The target is a bacterial DUF4160 domain-containing protein.

Target sequence: MPKLFEYLGIIIMFYSNEHEPIHVHGKFQGMESKAELIIIDGKLVDILIKEVRGKRPLEPAKQKDFKEFVAAFSDQIIQRWIDYFVYHKSITCIHIEGRVKR

Starting nanobody (VHH), numbered sequentially along the chain: QVQLVESGGGLVQAGGSLRLSCAASGFLDRFDFTGWYRQAPGKQRELVAAIIIGGIKSYADFVKGRFTISRGNAKNTVYLQMNSLSVEDTAVYYCATAKGLSLGADFIDYWGQGTQVTVSS

Backbone model:
């Protein structure tokens, strides 16, 4: 699965998306959490952080960093999801320097 | 099994408009993907517009704001409003749906038979 971003040491990437909301995984030092993007009428209305089966979740500080990034970059995440799964375009990982603004 | 039937194609002058309709034998809102493809002679079938998970609408770059995809209130119909048509839009237009999205190019579960759109200069 393609890597989308690297942010504060967190690798953000797609996994398979059959029958699930649009989602990304954040991986850091063997820990992993999932962010589900809840979209209604074409608009993002929530981001839900979920555990990944068989993986220890991100520690609270990293989980906060992960969720803040997903919120700040949600439009780019959604567009890249469409590009990858619908248009079959390749994805280039972007390394993000510094913290995203809230 | 879902059956898809397109209508609304025909001959139109450049600059004109057409509205394509796709009637389904079942509700379309339970599919992760419902869209319009087109195929011109000698070319590969290409995606034009889609409604995907959560009601997100997506358009191919060549659409350039001219086309609008929408669903009917009864949830068994999808439309493609095509404005400012040019000769390059001449093609057979197909309605397509998929239960889920996968990595393969052939993820479509059901295709319609197509409706011809011909744009004359």
């Amino acid at each position: 699965m393609p890597k989308l971003f690297e942010y504060l040491g967190i690798i953000i990437m797609f996994y398979s998306n059959e029958h699930e909301p649009i989602h990304v995984h954040g991986k850091f030092q063997g820990m992993e959490s999932k962010a589900e993007l809840i979209i209604i009428d074409g608009k993002l209305v929530d981001i839900l952080i979920k555990e990944v089966r068989g993986k220890r979740p991100l520690e609270p500080a990293k989980q906060k960093d992960f969720k803040e990034f997903v919120a700040a970059f949600s439009d780019q995440i959604i567009q890249r999801w469409i590009d990858y799964f619908v248009y079959h375009k390749s994805i280039t990982c972007i390394h993000i320097e510094g913290r995203v603004k809230r | 099994q879902v059956q898809l039937v397109e209508s609304g194609g025909g001959l139109v002058q450049a600059g004109g408009s057409l509205r394509l309709s796709c009637a389904a034998s079942g509700f379309l809102d339970r599919f992760d993907f419902t869209g319009w493809y087109r195929q011109a002679p000698g070319k590969q079938r290409e995606l034009v517009a889609a409604i995907i998970i959560g009601g997100i609408k997506s358009y191919a770059d060549f659409v350039k704001g001219r086309f609008t995809i929408s669903r009917g209130n009864a949830k068994n119909t999808v439309y493609l409003q095509m404005n400012s048509l040019s000769v390059e839009d001449t093609a057979v237009y197909y309605c397509a749906t998929a239960k889920g999205l996968s990595l393969g190019a052939d993820f479509i579960d059901y295709w319609g038979q197509g409706t011809q759109v011909t744009v004359s200069s």

All the structures and binding outcomes here are computed predictions, and none has been measured.

The first trial is Asp32→Ala in the binder's CDR1, where the aspartate only grazes the target's His19. The predicted interaction between the target and this variant suffers, so the starting sequence remains the best design so far. The variant cannot be placed reliably on the target, which leaves no new contacts to inspect. The carboxylate may matter more than its light contact suggests, since alanine cannot offer a side-chain hydrogen bond to the histidine's loop.

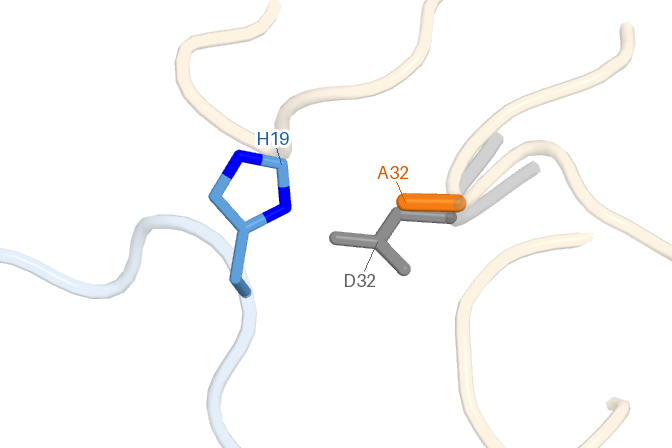
Asp32→Ala beside the target's His19, with the old side chain in gray, the new one in orange and target residues in blue. Only one of the repeated predictions is pictured each time, with dashes for its possible hydrogen bonds; a bond that most other predictions lack is treated as absent in the text.

Asp32→Tyr replaces the same aspartate, at the edge of target His19, with a large aromatic residue. This variant is predicted to be a weaker binder than the best design so far. Its position on the target is again uncertain. A plausible reading is that extra surface and a hydroxyl cannot stand in for a short acidic group.

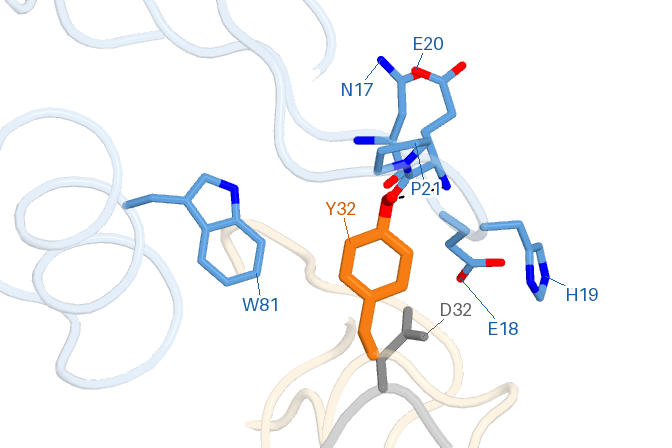
Asp32→Tyr with the target's Asn17 to Pro21 stretch and Trp81.

Asp32→Thr puts a small, neutral, polar residue in that spot near target His19. The variant is expected to lose affinity, and Asp32 stays. There is no dependable structure for this one either. Since three quite different uncharged replacements all fall behind, I would infer that the charge or particular geometry of aspartate is useful here.

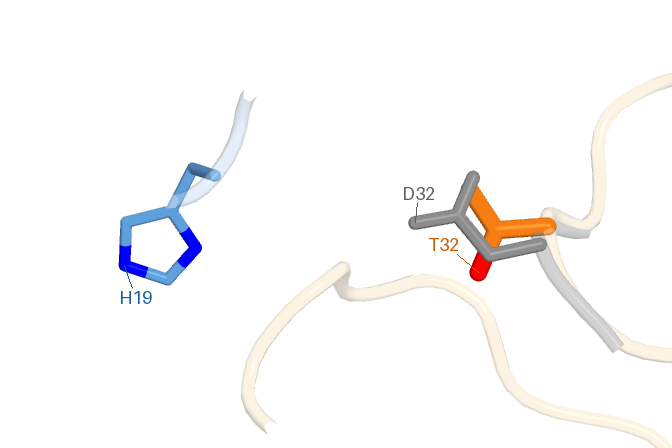
Asp32→Thr next to the target's His19.

In CDR3, Gly100→Tyr adds a ring where the binder's glycine just brushes target His19. The modelled consequence for complex formation is little or no difference, and the mutation is not kept. The tyrosine rests against His19, but binder Lys99 loses its own contact with that residue. Elsewhere, binder Ser58 picks up target Ile82 and binder Leu103 picks up target Ser16. The gains and the loss may roughly cancel.

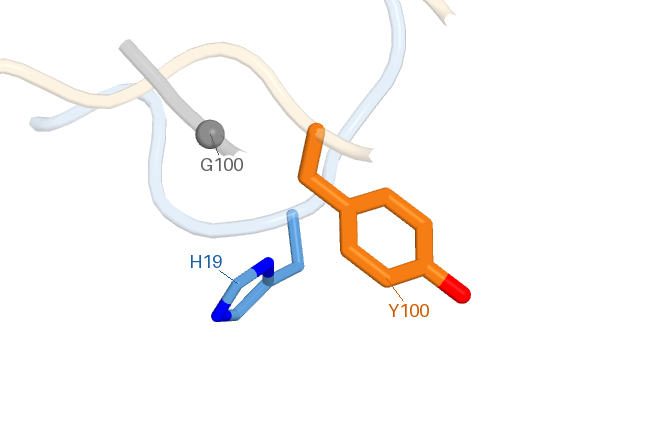
Gly100→Tyr alongside the target's His19.

Ser58→Tyr changes a CDR2 serine that hydrogen-bonds to the target's Tyr87. For this mutation, predicted binding is lower, so the serine is retained. No trustworthy arrangement of the complex emerges. Tyrosine carries its hydroxyl much farther from the backbone, so it may be unable to make the same bond, and its rigid ring could crowd the target helix.

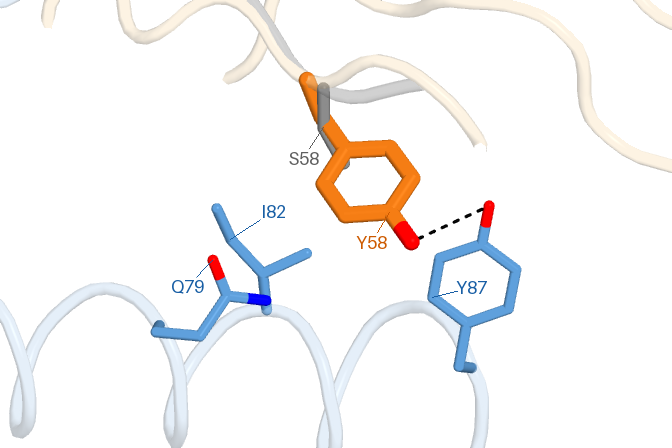
Ser58→Tyr with target residues Gln79, Ile82 and Tyr87.

Also in CDR2, Ile56→Thr shortens a side chain that lies against target Ile39 and makes it polar. The computed interaction is essentially unaffected, and Ile56 stays. The binder docks differently, however, with the threonine hydrogen-bonding to the backbone of the target's Arg99. Because the whole arrangement changes, the tie is poor evidence that threonine suits the hydrophobic spot beside Ile39.

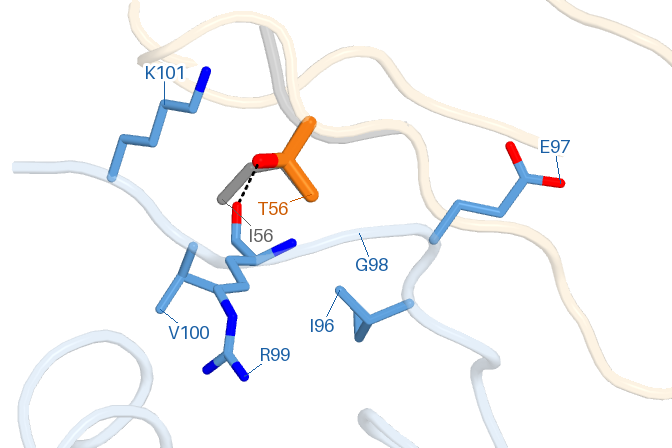
Ile56→Thr near target residues Ile96 to Lys101, with the earlier binder laid onto the new pose.

The next trial combines Ile56→Gln with Gly104→Tyr. The binder's isoleucine contacts target Ile39, while its CDR3 glycine makes only glancing contact with target His88. The double variant is predicted to bind more weakly than the best design so far and is dropped. Its docking is too uncertain to interpret. Losing a hydrophobic contact or forcing bulk into the loop could each be responsible, and this trial cannot separate them.

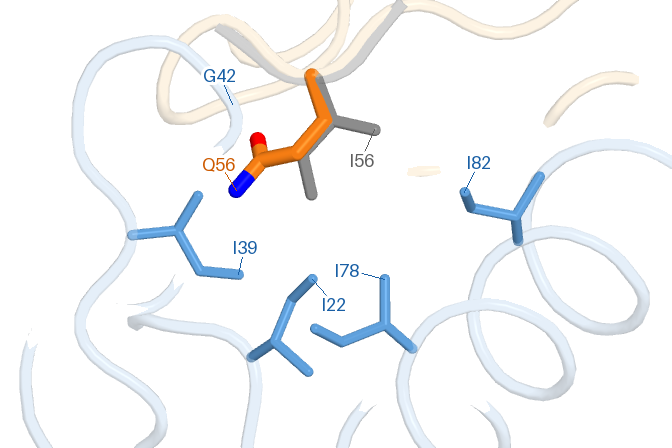
Ile56→Gln, with the variant laid onto the earlier design's pose, among target residues including Ile22, Ile39, Ile78 and Ile82.

Leu101→Lys introduces a positive charge in CDR3, where the leucine leans on the target's Trp81. This variant is expected to lose affinity and is not carried forward. The prediction does not settle on a reliable binding mode. My inference is that a flexible, charged side chain is a poor substitute on this aromatic surface, as taking its amino group out of water is costly.

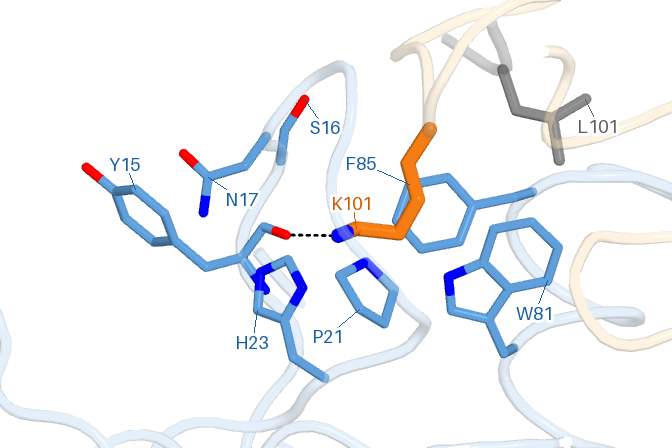
Leu101→Lys with target residues including Tyr15, His23, Trp81 and Phe85.

Leu103→Ala and Gly104→Asn come together in CDR3. Both original residues are marginal at the interface, the leucine skimming target Phe85 and the glycine skimming target His88. The predicted effect on complex formation is a gain, and this becomes the best design so far.

Ala103 forms a backbone-to-backbone hydrogen bond with target Val86 and nestles against Val86 and Tyr87, while Asn104 has no consistent target contact. Binder Ser102 gains a hydrogen bond to target His88. In exchange, binder Ile52 loses target Trp81 and Val86, and the backbone of binder Tyr59 loses its bond to Tyr87. The smaller residue at 103 may let the loop approach the helix more closely, but asparagine could also reshape the loop, so the credit belongs to the pair.

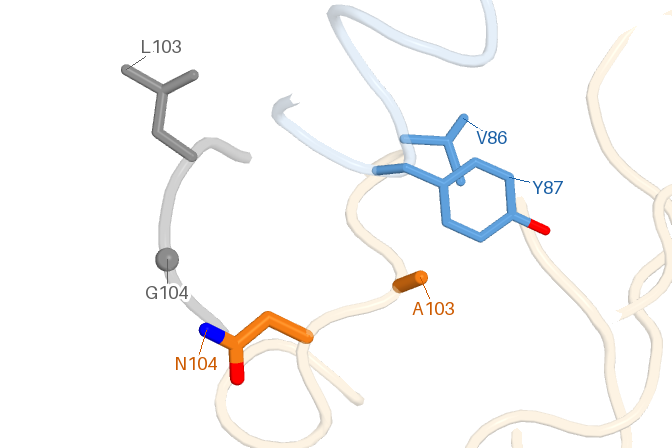
Leu103→Ala and Gly104→Asn by the target's Val86 and Tyr87, with the earlier binder laid onto the new pose.

On that background comes Leu101→Pro. In the best design so far, this leucine now sits against the target's Glu18. For the proline variant, predicted binding is much higher, and the mutation is carried forward. Pro101 lies against the target's Trp81 and Phe85. Binder Asp32 also gains a hydrogen bond to the backbone of target His19, and binder Ile52 recovers its contact with target Val86. Proline rings fit well against aromatic faces and restrict the backbone, so the mutation probably supplies a matching surface while steadying CDR3.

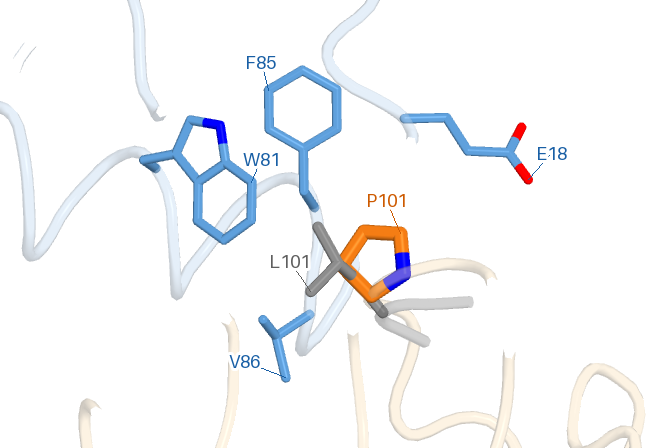
Leu101→Pro with the target's Glu18, Trp81, Phe85 and Val86.

Ser58→Ile removes the CDR2 hydroxyl that still hydrogen-bonds to target Tyr87. The modelled interaction benefits, making this the best design so far. In place of that bond, Ile58 makes a hydrophobic contact with the target's Ile82. Covering this nonpolar patch may be worth more than a hydrogen bond that water could also provide. Tyrosine fared worse at this position, which suggests that a compact aliphatic shape matters, although that trial had a different CDR3.

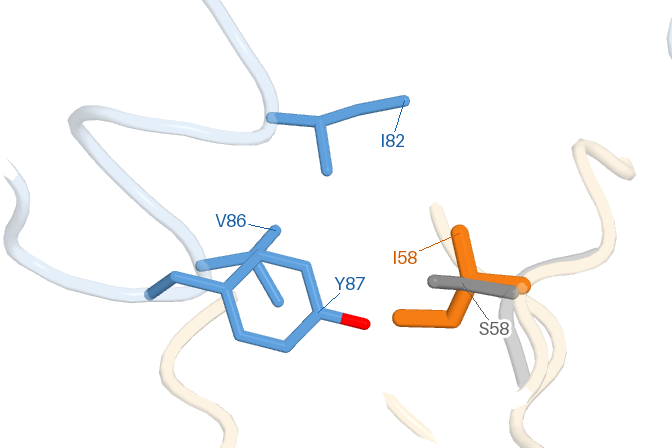
Ser58→Ile beside target residues Ile82, Val86 and Tyr87.

Phe33→Leu is tried together with Pro101→Trp. The CDR1 phenylalanine hardly reaches target Val86, whereas the proline engages target Trp81 and Phe85. This variant is a weaker predicted binder than the best design so far, and neither mutation is kept. The nanobody adopts a different orientation, with Trp101 against the target's Phe73 and Gln76 and Leu33 making no stable contact. Tryptophan may be too large for the proline's site, but a structural effect of losing Phe33 cannot be excluded.

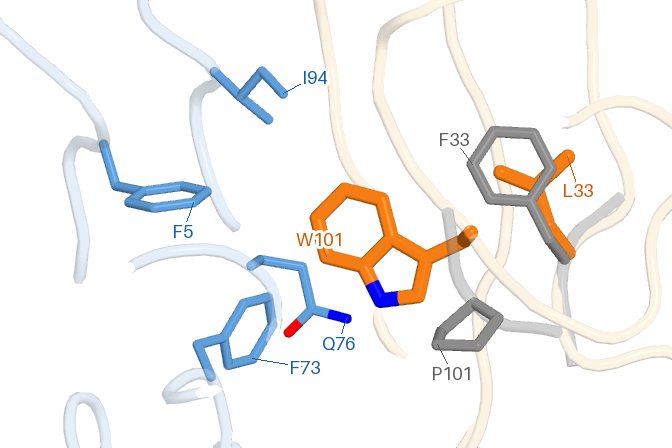
Pro101→Trp and Phe33→Leu with target Phe5, Phe73, Gln76 and Ile94, the earlier binder laid onto the new pose.

Phe107→Tyr adds a hydroxyl to a CDR3 ring that, at this stage, only lightly meets target His88. The variant is expected to keep about the affinity of the best design so far, and Phe107 stays. Tyrosine makes fuller contact with His88, but that contact apparently adds little. Either ring seems acceptable here.

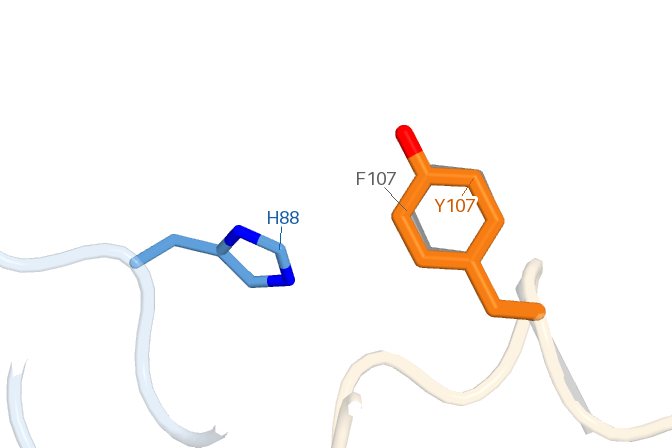
Phe107→Tyr next to the target's His88.

Gly54→Trp places a bulky side chain on a CDR2 residue whose backbone hydrogen-bonds to the backbones of target Asp41 and Gly42. The computed consequence for complex formation is a large loss, so glycine is retained. The backbone bonds survive, and the tryptophan reaches the target's Glu20, Pro21, Ile22, Ile39 and Trp81, while binder Pro101 adds a contact with target Glu18.

However, binder Asp32 loses its bond to the backbone of target His19, and binder Ile52 and Ile53 lose target Ile82 and Ile22, respectively. The indole probably acts as a wedge, making its own contacts at the expense of better-fitting ones nearby. It may also strain a turn that suits glycine.

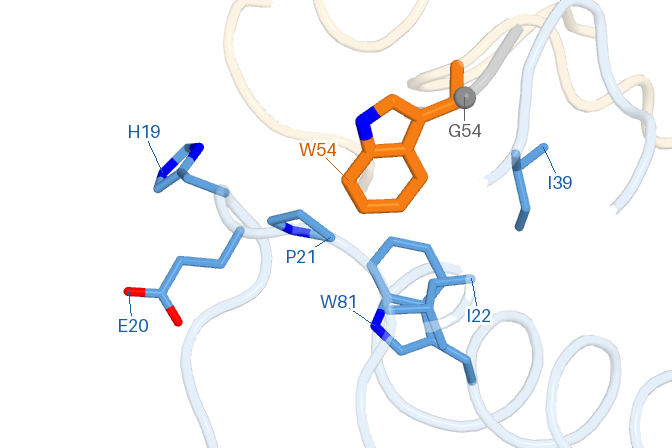
Gly54→Trp among the target's His19 to Ile22, Ile39 and Trp81.

Gly100→Asn alters a CDR3 glycine that is now in faint contact with target Glu18. For this mutation, predicted binding is lower, and it is set aside. The asparagine finds no lasting partner on the target, and neighbouring Pro101 loses target Phe85. Glycine may permit a backbone shape that seats the proline. That would fit with tyrosine being tolerated at 100 earlier, when residue 101 was still leucine.

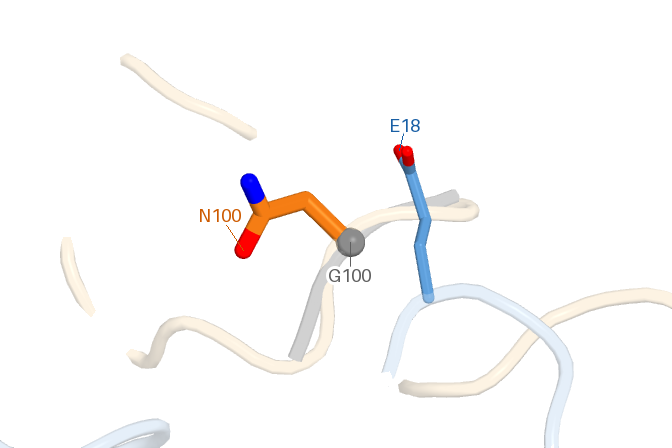
Gly100→Asn near the target's Glu18.

Ser102→Tyr enlarges a CDR3 residue that both touches and hydrogen-bonds to target His88. The predicted interaction suffers badly, and serine stays. The tyrosine contacts target Phe85 and His88, but the hydrogen bond is gone. On either side of it, binder Pro101 loses Phe85 and binder Ala103 loses its packing against target Tyr87. The ring seems to compete with the proline for Phe85 and disturb the fit of the whole segment.

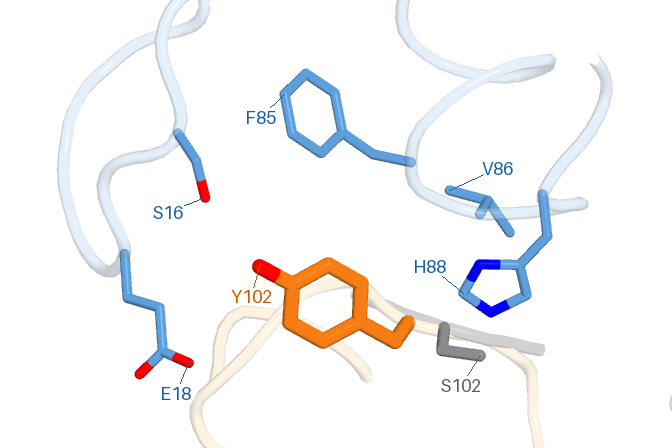
Ser102→Tyr with target residues Ser16, Glu18, Phe85, Val86 and His88.

The top-ranked design in the series carries Ser58→Ile, Leu101→Pro, Leu103→Ala and Gly104→Asn. It is predicted to bind far better than the starting nanobody, and its interface is modelled with confidence.

Its sequence is: QVQLVESGGGLVQAGGSLRLSCAASGFLDRFDFTGWYRQAPGKQRELVAAIIIGGIKIYADFVKGRFTISRGNAKNTVYLQMNSLSVEDTAVYYCATAKGPSANADFIDYWGQGTQVTVSS

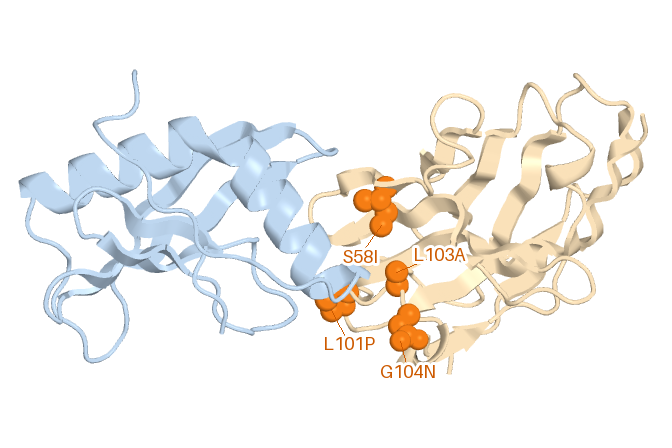
The whole final complex, with the target in pale blue, the binder in pale orange and the side chains that differ from the start as orange spheres.

Against this target, the predictions favor compact side chains fitted closely to the hydrophobic helical surface formed by Trp81, Ile82, Phe85, Val86 and Tyr87. In the binder's CDR3, that means proline at 101 against target Trp81 and Phe85, and a small hydrogen-bonding serine at 102 for target His88. Alanine at 103, tested only together with Asn104, sits close enough for a backbone bond to target Val86.

In CDR2, the favored design uses aliphatic residues: Ile52 and Ile58 on target Ile82, Ile53 on target Ile22 and Trp81, and Ile56 on target Ile39. The binder's framework Leu47 adds a contact with target Tyr87. Polar anchors complete the site, with binder Gly54 bonding to the backbone of target Asp41 and Gly42, and binder Asp32 bonding to both the backbone and side chain of target His19.

The predictions argue against replacing Asp32, putting lysine at 101 or tyrosine at 58, or swapping the glycine before Pro101 for asparagine. Above all, they disfavor large aromatics at 54 and 102, where the new side chain makes contacts of its own while its neighbours lose theirs.